# Reading a nanobody's interface with OsmC, one substitution at a time

The target is osmotically inducible protein OsmC, from bacteria, and the binder is a nanobody. Everything below, structures and outcomes alike, is a computational prediction; no assay has tested any of it. Residues are numbered sequentially along each chain shown.

Target sequence: MHIVMNSAEDLDISDFTQPGINIESNDPEAHYSALQMFATSLALCTYSVLASYAEQIEVKADKLAVHMQWRYAEQPFRIDHIEMEIDWPELPESRLQAAQRAAAMCTLHNTLAQPPDVITQVNR

Starting nanobody: QVQLQESGGGLVQAGGSLRLSCAASGSISSFNNMGWYRQAPGKQREFVAISLPGDGDYAGSVKGRFTISRDNAKNTVYLQMNSLEPEDTAVYYCNVIVGGKQYWGQGTQVTVSA

The predicted pose of the binder on its target:
């Protein structure tokens, strides 16, 4: 998997079938940390659903790429807007709407739509 | 593991209808897309339909004649086949991908007579 950071809130992700993770940055002040890992996880979850869909409809997904952008809100500071743009050159135009519906079926999309309870304990 | 069981195949005259069912059991959720394939004698297995949220996705040869639906509570997918033609004669297989692994049923025979 290949990740290019265009900024701290802007990622280009491709080559999902290649082993390992290669990260480059076009922004010297951007660091690949928790929020970038979160965005990457959402993109990878979506890719996995689309790869299964692609296999089922007998379409290649070798050139599938994902562009991720997000924004913050205040009070509390959080991600409140995520845009995912999927570039799938091998997908027939007639299947575009079906692919859109398939992309929404990933577990992380559903988790964000109905957030879990998170219980944190600190022990010494 | 996932087990798939198809039913509802049979002999029907051209222009007729059939409804196929496929019940899934084991480690499956409503987020695993279930679909239908078919294989005619001497041909390769081909995609027919896949269940998605909202509307299904279909092979061009069956679009407008076949309708896929799913009962998520029962993990069962259905294929309503209308306006059947002799060219629809095949063994119909249910399919799902779970954890990157494909699972297939044993198939149900559909025969459309002229």
């Amino acid at each position: 998997m290949h990740i290019v950071m265009n900024s701290a809130e802007d990622l280009d992700i491709s080559d999902f079938t290649q082993p390992g993770i290669n990260i480059e940055s076009n922004d010297p002040e951007a660091h690949y940390s928790a929020l970038q890992m979160f965005a990457t996880s959402l993109a990878l979850c979506t890719y996995s659903v689309l790869a299964s869909y692609a296999e089922q409809i007998e379409v290649k997904a070798d050139k599938l790429a994902v562009h991720m952008q997000w924004r913050y809100a205040e009070q509390p500071f959080r991600i409140d807007h995520i845009e995912m743009e999927i570039d799938w050159p091998e997908l027939p135009e007639s299947r575009l709407q079906a692919a859109q519906r398939a992309a929404a079926m990933c577990t992380l999309h559903n988790t964000l739509a109905q957030p879990p309870d998170v219980i944190t304990q600190v022990n010494r | 593991q996932v087990q798939l069981q198809e039913s509802g195949g049979g002999l029907v005259q051209a222009g007729g209808s059939l409804r196929l069912s496929c019940a899934a059991s084991g480690s499956i959720s409503s987020f695993n897309n279930m679909g239908w394939y078919r294989q005619a004698p001497g041909k390769q297995r081909e995609f027919v339909a896949i269940s998605l949220p909202g509307d299904g996705d279909y092979a061009g040869s069956v679009k407008g004649r076949f309708t896929i639906s799913r009962d998520n509570a029962k993990n069962t997918v259905y294929l309503q086949m209308n306006s059947l033609e002799p060219e629809d004669t095949a063994v119909y297989y249910c399919n799902v991908i779970v954890g990157g692994k494909q699972y297939w049923g044993q198939g149900t025979q559909v025969t459309v007579s002229a």

## Across the three binding loops

The first mutant carries F31V in CDR1 and V96N in CDR3. The starting design, which is the first reference, has no dependable predicted placement on OsmC, so neither F31 nor V96 can be assigned a contact. F31V trims an aromatic side chain to a small greasy one, and V96N swaps a greasy side chain for a polar one.

Is predicted binding lost with F31V and V96N?

Result: Yes, predicted binding declines. The reference stays as it was. The mutant has no dependable placement either, so there are no contacts to explain the drop or to separate the two substitutions.

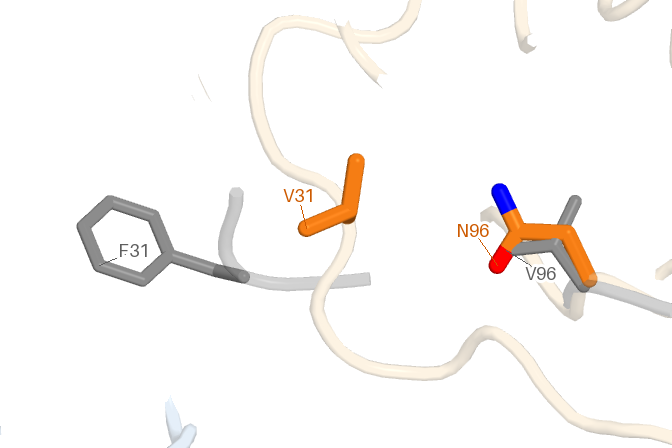
Close-up of F31V and V96N, with the old binder laid onto the new pose; the old side chains are gray, the new ones orange, and no target residue is close enough to be drawn in its blue. Throughout, dashed lines are the polar contacts of just the one model drawn; only those that persist from model to model count as bonds in the text.

The next mutant changes CDR2 twice, with I50P and L52F, and CDR3 once, with I97Y. All three old residues are greasy, and none has a contact we can trust in the reference. Proline is rigid, while phenylalanine and tyrosine are bulky and aromatic.

Does the trio I50P, L52F and I97Y cost us anything in predicted binding to OsmC?

Result: Yes, some predicted binding is lost, and the reference is unchanged. The new residues gain no reliable position on the target. With three substitutions made together and no trustworthy contacts, the cause stays open.

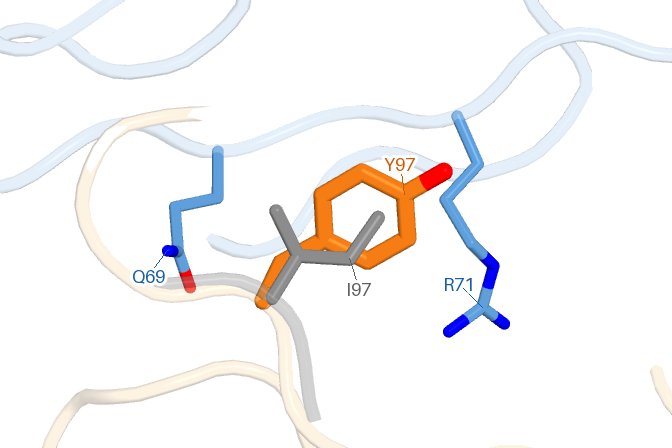
Close-up of I97Y, with the old binder laid onto the new pose and target residues Q69 and R71 drawn.

Now two neighbours in CDR2 become acidic: L52E and P53E. Neither L52 nor P53 has a dependable contact in the reference. The pair adds two negative charges and removes two nonpolar side chains.

What verdict would you give L52E and P53E for binding OsmC?

Result: Unfavourable; predicted binding goes down, and the reference carries on without them. The mutant is still not placed with any confidence. Glutamate is a poor stand-in for a greasy side chain, which may matter here, but the contacts cannot confirm it.

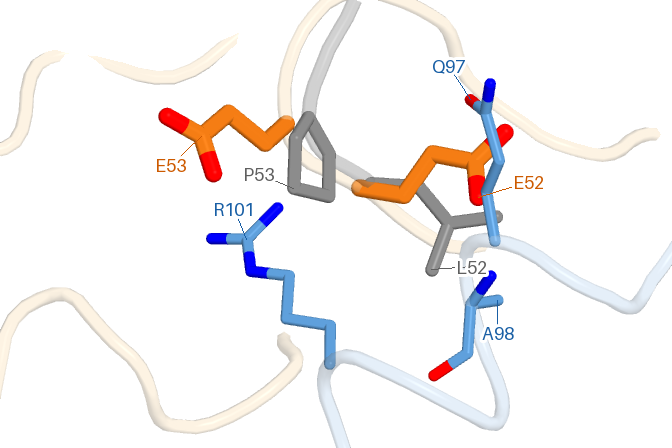
Close-up of L52E and P53E, with the old binder laid onto the new pose and target residues Q97, A98 and R101 drawn.

## The far end of CDR3

Q102 sits late in CDR3 and, like the rest of the reference, has no dependable contact. The single substitution Q102R replaces a neutral polar side chain with a longer, positively charged one.

If Q102R were adopted, would it be worth keeping for binding purposes?

Result: Yes, predicted binding improves with it, and by a large margin. Q102R joins the reference. The nanobody now has a clear predicted placement, in which R102 forms a salt bridge with the target's E55, a hydrogen bond to E55's backbone and another to the target's Q56. The likely reason is charge: arginine can pair with the acidic E55, and neutral glutamine cannot.

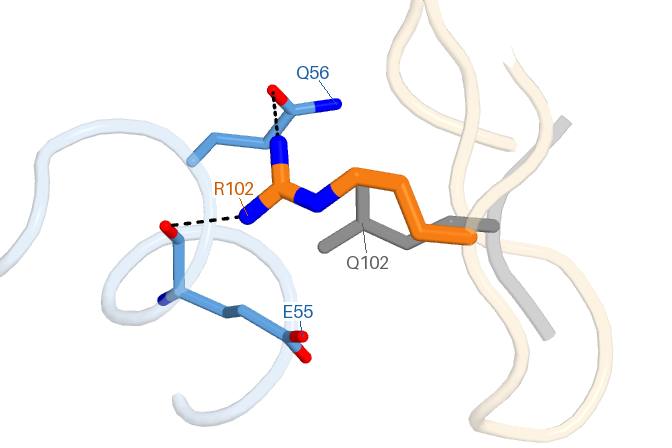
Close-up of Q102R, with target residues E55 and Q56 drawn.

The next mutant puts glutamine back with R102Q and adds N32D in CDR1. In the reference, R102 holds E55 and Q56 as just described, while N32 only grazes the target's M105.

Is predicted binding lost with N32D and R102Q?

Result: Yes, predicted binding falls a long way, and R102 stays in the reference. The dependable placement disappears, taking the salt bridge to E55 with it. Since Q102R alone produced the large gain, undoing it probably accounts for much of this loss. What N32D contributes is unclear.

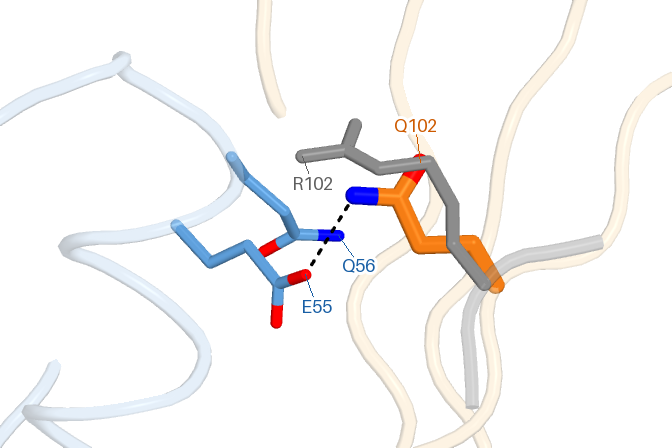
Close-up of R102Q, with target residues E55 and Q56 drawn.

## The loops around L52 and I97

Three substitutions come together here: F31G in CDR1, with L52M and G56R in CDR2. In the reference, F31 lies against the target's M105 and N110. L52 nestles against Y53, A98 and A102 of OsmC, and G56 makes a hydrogen bond to the target's R101 through its own backbone.

Does combining F31G, L52M and G56R cost us anything in predicted binding?

Result: Yes, the predicted loss is large, and the reference is kept. No reliable placement remains, so none of the old contacts can be counted on. G56R may be part of the problem, since it brings a positive charge near the positively charged R101, but the trio cannot be untangled.

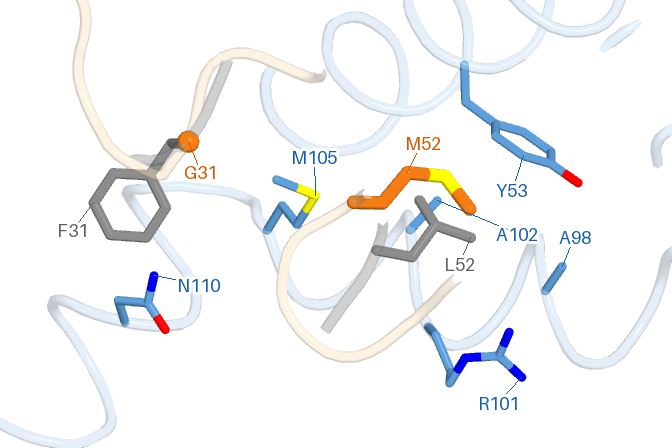
Close-up of L52M and F31G, with the variant laid onto the earlier design's pose and target residues Y53, A98, R101, A102, M105 and N110 drawn.

This mutant pairs F31N in CDR1 with I97S in CDR3. F31 still rests on the target's M105 and N110, while I97 fills space beside S52, E55 and Q56 of OsmC. Both substitutions trade a greasy side chain for a smaller polar one.

What verdict would you give F31N and I97S for binding OsmC?

Result: Unfavourable; predicted binding goes down sharply. The reference does not change. The mutant loses its dependable placement. Serine is smaller than isoleucine and offers less surface for contact, which may contribute, but the pair was not split.

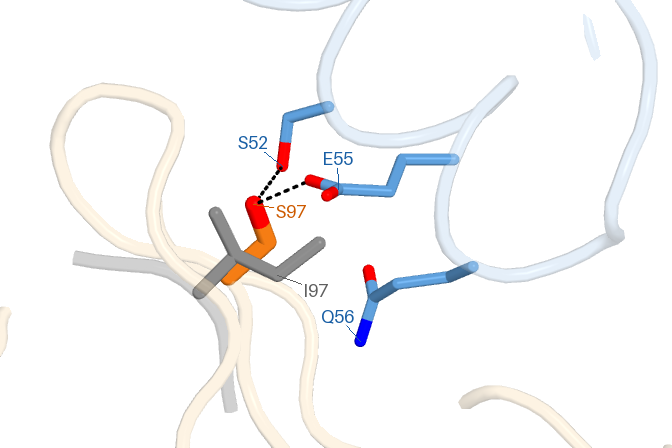
Close-up of I97S, with target residues S52, E55 and Q56 drawn.

CDR2 takes three substitutions at once: L52F, G54D and G56S. L52 sits against the target's Y53, A98 and A102, G56 bonds to R101 through its backbone, and G54 has no lasting contact.

If L52F, G54D and G56S were adopted, would they be worth keeping for binding purposes?

Result: No, predicted binding declines with them, again by a wide margin, and they are dropped. The confident placement is gone. Phenylalanine is greasy like leucine but larger, so it may not fit the same space; the two glycine changes could equally be involved.

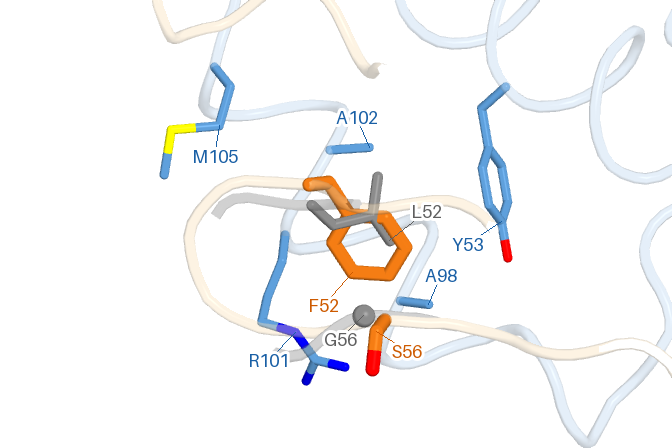
Close-up of L52F and G56S, with target residues Y53, A98, R101, A102 and M105 drawn.

Two CDR3 residues change next: I97Y and R102N. I97 touches the target's S52, E55 and Q56, and R102 supplies the salt bridge to E55 along with hydrogen bonds to E55's backbone and to Q56.

Is predicted binding lost with I97Y and R102N?

Result: Yes, predicted binding drops steeply, and the reference keeps I97 and R102. No dependable contacts survive. Asparagine is polar but uncharged, so it cannot replace the salt bridge to E55. That probably hurts, though I97Y may add to the damage.

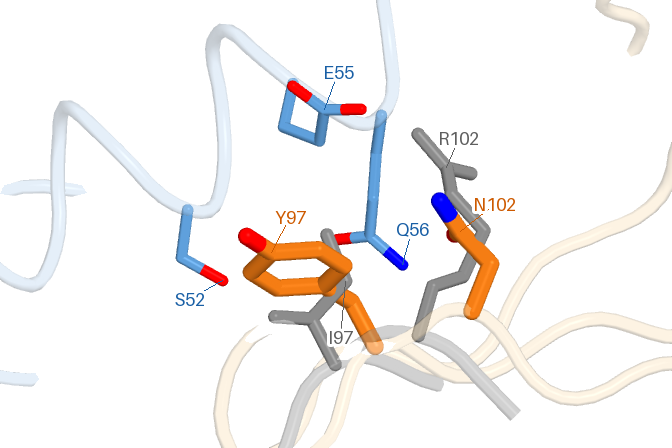
Close-up of I97Y and R102N, with target residues S52, E55 and Q56 drawn.

## CDR1 beside M105

S30 in CDR1 has only a glancing contact with the target's M105. S30F, made alone, replaces this small polar residue with a large aromatic one.

Does S30F cost us anything in predicted binding to OsmC?

Result: No real cost; predicted binding holds about level. With no gain to justify it, S30F is not carried forward. F30 makes light contact with the target's M105 and N110, so the extra bulk seems to find little more surface to use.

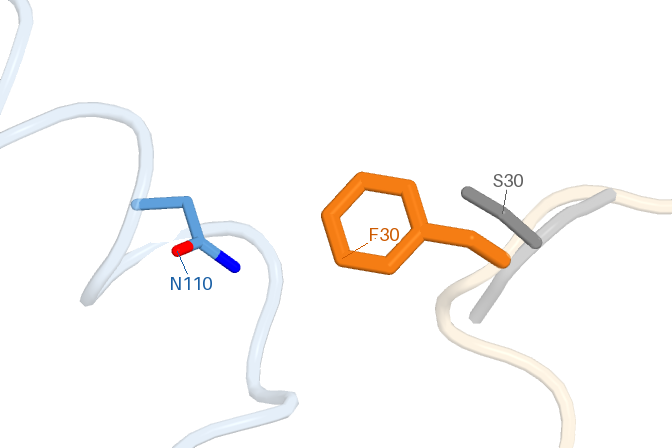
Close-up of S30F, with target residue N110 drawn.

N33L in CDR1 comes paired with D55G in CDR2. In the reference, N33 bonds to the target's Q56 through its backbone and leans on M105, while D55 uses its backbone to bond to R101.

What verdict would you give N33L and D55G for binding OsmC?

Result: Neutral; predicted binding is roughly flat, and the reference stays put. L33 keeps the backbone bond to Q56 and now rests on the target's S52, Y53 and M105. G55 keeps its backbone bond to R101. Elsewhere, F31 loses M105, G56 loses its bond to R101 and R102 loses its bond to Q56. These losses may offset what the greasy leucine adds.

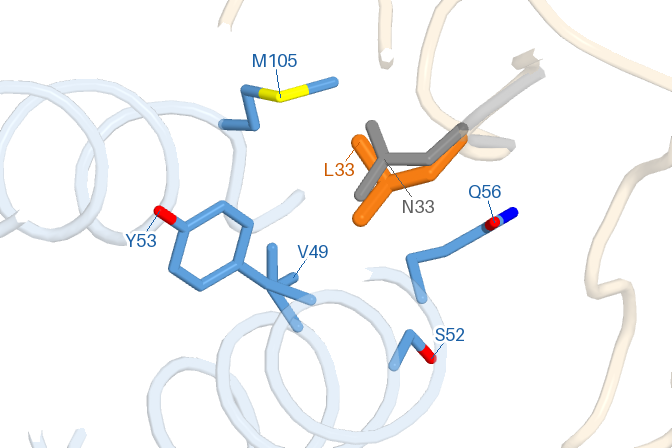
Close-up of N33L, with target residues V49, S52, Y53, Q56 and M105 drawn.

The next mutant has F31N and N33A in CDR1 and P53A in CDR2. F31 covers the target's M105 and N110, and N33 bonds to Q56 through its backbone while touching M105. P53 bonds to R101 through its backbone and rests on R101 and M105.

If F31N, N33A and P53A were adopted, would they be worth keeping for binding purposes?

Result: No, predicted binding declines with them, and none is kept. N31 does find new partners: it lies against V49, C106 and T107 of the target and hydrogen-bonds to T107, both side chain and backbone. A33 keeps only the backbone bond to Q56, and A53 has just a faint touch on R101 and M105. L52 gains M105 and D57 gains Y53. The small alanines may leave too little contact, but the three effects are not separated.

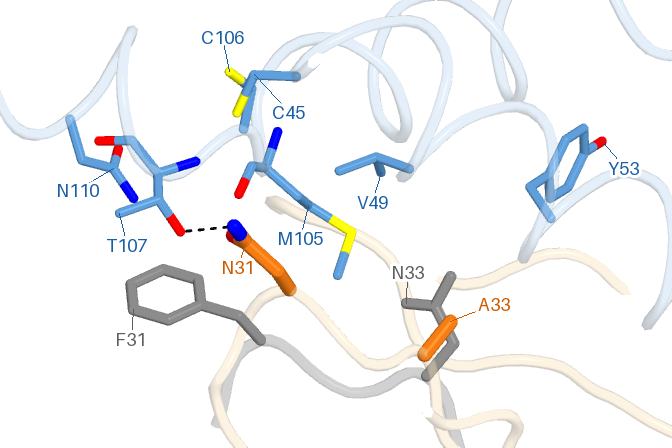
Close-up of F31N and N33A, with target residues C45, V49, Y53, M105, C106, T107 and N110 drawn.

Three adjacent CDR1 residues now change together: F31N, N32D and N33L. As before, F31 rests on the target's M105 and N110, N32 grazes M105, and N33 touches M105 and bonds to Q56 through its backbone.

Is predicted binding lost with F31N, N32D and N33L?

Result: No, it is gained, and all three enter the reference. N31 hydrogen-bonds to the backbone of the target's M105 and to T107. L33 rests on S52, Y53 and M105 and keeps the backbone bond to Q56. D32 has no steady contact, and R102 gives up its bond to Q56 but not its salt bridge to E55. A plausible reading is that polar N31 suits T107 while greasy L33 suits Y53 and M105, though no single substitution can claim the gain.

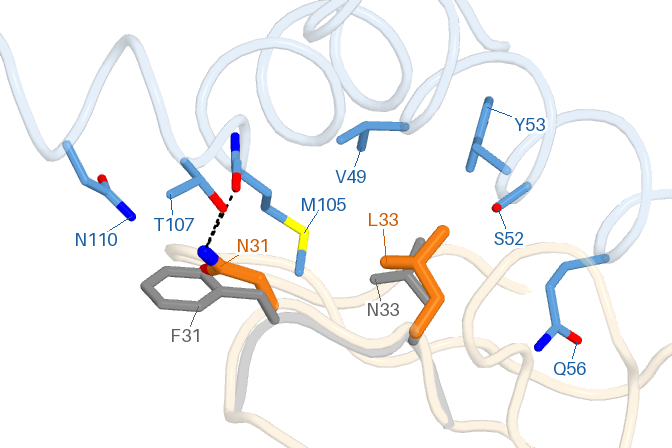
Close-up of N33L and F31N, with target residues V49, S52, Y53, Q56, M105, T107 and N110 drawn.

## Side-chain fit in CDR1, CDR2 and CDR3

This mutant has N31Y and L33V in CDR1 and L52I in CDR2. The reference's N31 bonds to M105's backbone and to T107, L33 sits on the target's S52, Y53 and M105, and L52 sits on Y53, A98 and A102.

Does the set N31Y, L33V and L52I cost us anything in predicted binding?

Result: Yes, a great deal of predicted binding is lost, so the reference is retained. Yet V33 and I52 keep their old contacts and even add Q56 and R101, respectively. D57 reaches R95 and R102 regains Q56. On the other side, Y31 rests on T107 without N31's hydrogen bonds, and F47 loses I57. Those losses may matter, but the contacts do not explain so large a fall.

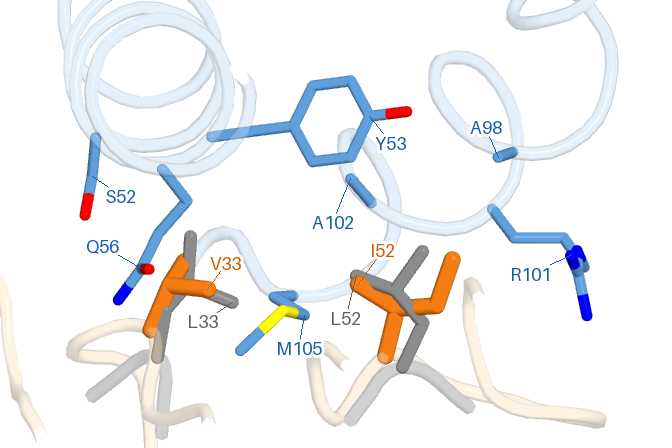
Close-up of L33V and L52I, with target residues S52, Y53, Q56, A98, R101, A102 and M105 drawn.

N95, at the start of CDR3, hydrogen-bonds to the target's Q56. N95S is a lone substitution that keeps a polar side chain but makes it shorter.

What verdict would you give N95S for binding OsmC?

Result: Unfavourable; predicted binding goes down, and N95 stays. S95 only brushes Q56. The binder's Y37 and R102 both pick up hydrogen bonds to Q56, but this does not rescue the prediction. Serine's shorter reach is the likely reason the original bond is lost.

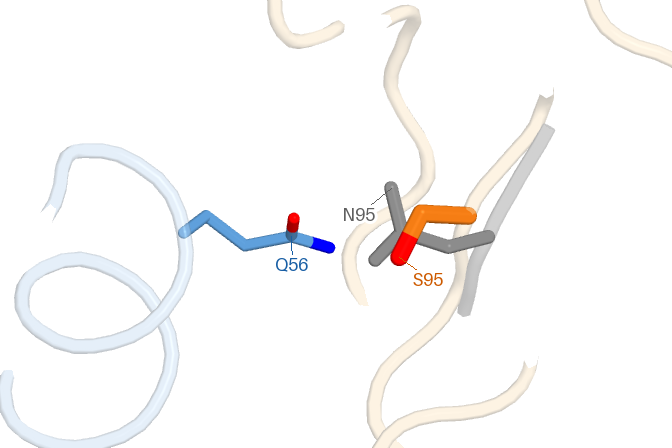
Close-up of N95S, with target residue Q56 drawn.

S29Q in CDR1 is paired with P53A in CDR2. S29 has no lasting contact with OsmC. P53 rests on the target's M105 and bonds to R101 through its backbone.

If S29Q and P53A were adopted, would they be worth keeping for binding purposes?

Result: Yes, predicted binding improves with them, and both join the reference. Q29 still has no steady contact. A53 keeps M105 but gives up the bond to R101, while L52 now reaches M105 and Y58 gains a backbone bond to the target's R95. The smaller alanine may let CDR2 settle more closely, although S29Q's share is unknown.

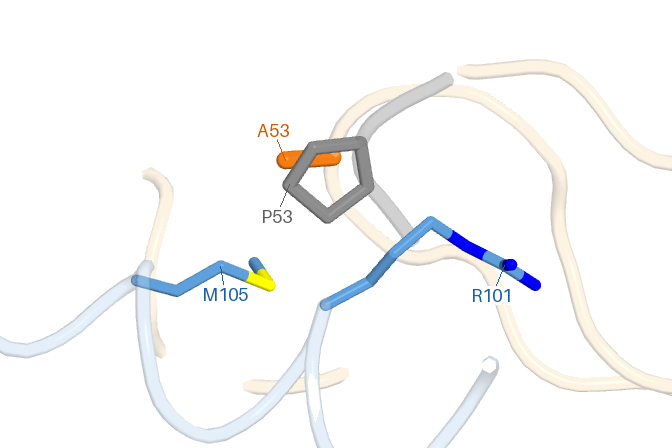
Close-up of P53A, with target residues R101 and M105 drawn.

Two arginines enter CDR2 with L52R and G56R. L52 now touches the target's Y53, A98, A102 and M105, and G56 bonds to R101 through its backbone.

Is predicted binding lost with L52R and G56R?

Result: Yes, predicted binding falls heavily, and the reference is untouched. The dependable placement vanishes. Arginine's charge is a poor match for the largely nonpolar surroundings of L52, and two more positive charges near R101 may also repel it. The pair does not show which matters more.

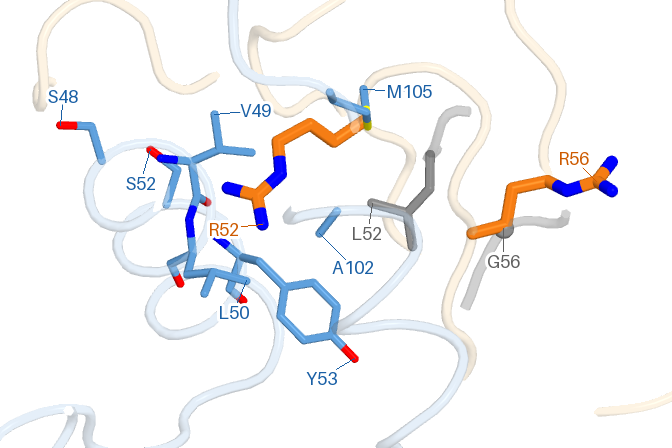
Close-up of L52R and G56R, with the variant laid onto the earlier design's pose and target residues S48, V49, L50, S52, Y53, A102 and M105 drawn.

L33 in CDR1 rests on the target's S52, Y53 and M105 and bonds to Q56 through its backbone. L33P is tried alone.

Does L33P cost us anything in predicted binding to OsmC?

Result: Yes, predicted binding is lost, and L33 is kept. P33 holds on to S52 and the backbone bond to Q56, and R102 regains its own bond to Q56. Y53 and M105 are no longer touched, though. Proline's compact ring probably covers less of this greasy patch than leucine does.

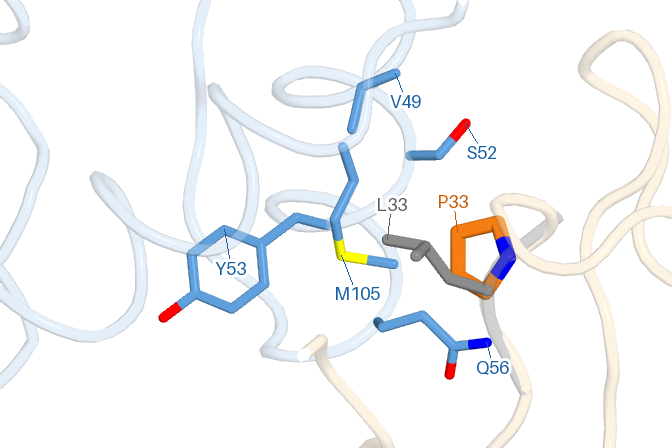
Close-up of L33P, with target residues V49, S52, Y53, Q56 and M105 drawn.

## The assembled interface

The best design by these predictions is the reference carrying S29Q, F31N, N32D, N33L, P53A and Q102R. It is predicted to bind far better than the starting nanobody, and its placement is confident.

Final nanobody: QVQLQESGGGLVQAGGSLRLSCAASGSIQSNDLMGWYRQAPGKQREFVAISLAGDGDYAGSVKGRFTISRDNAKNTVYLQMNSLEPEDTAVYYCNVIVGGKRYWGQGTQVTVSA

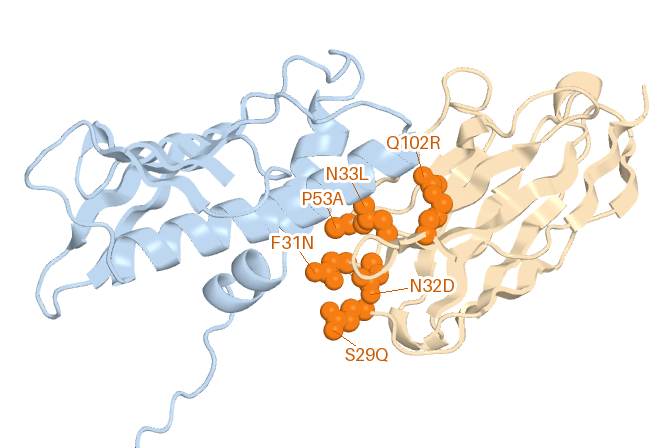
The whole final complex, with the target in pale blue, the binder in pale orange and the side chains that differ from the start shown as orange spheres.

## What OsmC wants from a binder

The clearest lesson is at position 102. The predictions favor a positively charged arginine there, facing the target's E55. Adding it alone brought the large gain, and both mutants that replaced it with a neutral residue fell far behind.

The middle of the interface favors greasy side chains of the right shape. L52 meets the target's Y53, A98, A102 and M105, and every mutant that changed it did worse, whether the newcomer was acidic, basic, aromatic or a close relative of leucine. I97, beside S52, E55 and Q56, shows the same trend with serine and tyrosine. Neither position was changed alone, so the advice to leave them be is sensible rather than proven.

In CDR1, leucine at 33 is favored over proline by a direct comparison. Its advantage over asparagine is less certain: N33L was flat beside D55G and part of a gain beside F31N and N32D. Asparagine at 31 can bond with T107, but its record depends on its companions, so it is best judged together with L33.

Some positions call for a light touch. N95 is worth keeping for its bond to Q56, since even serine did worse. Alanine at 53 appears in both a losing and a winning mutant, so it looks acceptable in the final setting rather than good everywhere. G56 bonds to R101 through its backbone, and its replacements all appeared in losing mutants, though always alongside a change at L52. Extra positive charge near R101 is a risk to avoid. D57, never varied here, pairs with the target's R95 in the final model and is a reasonable residue to preserve.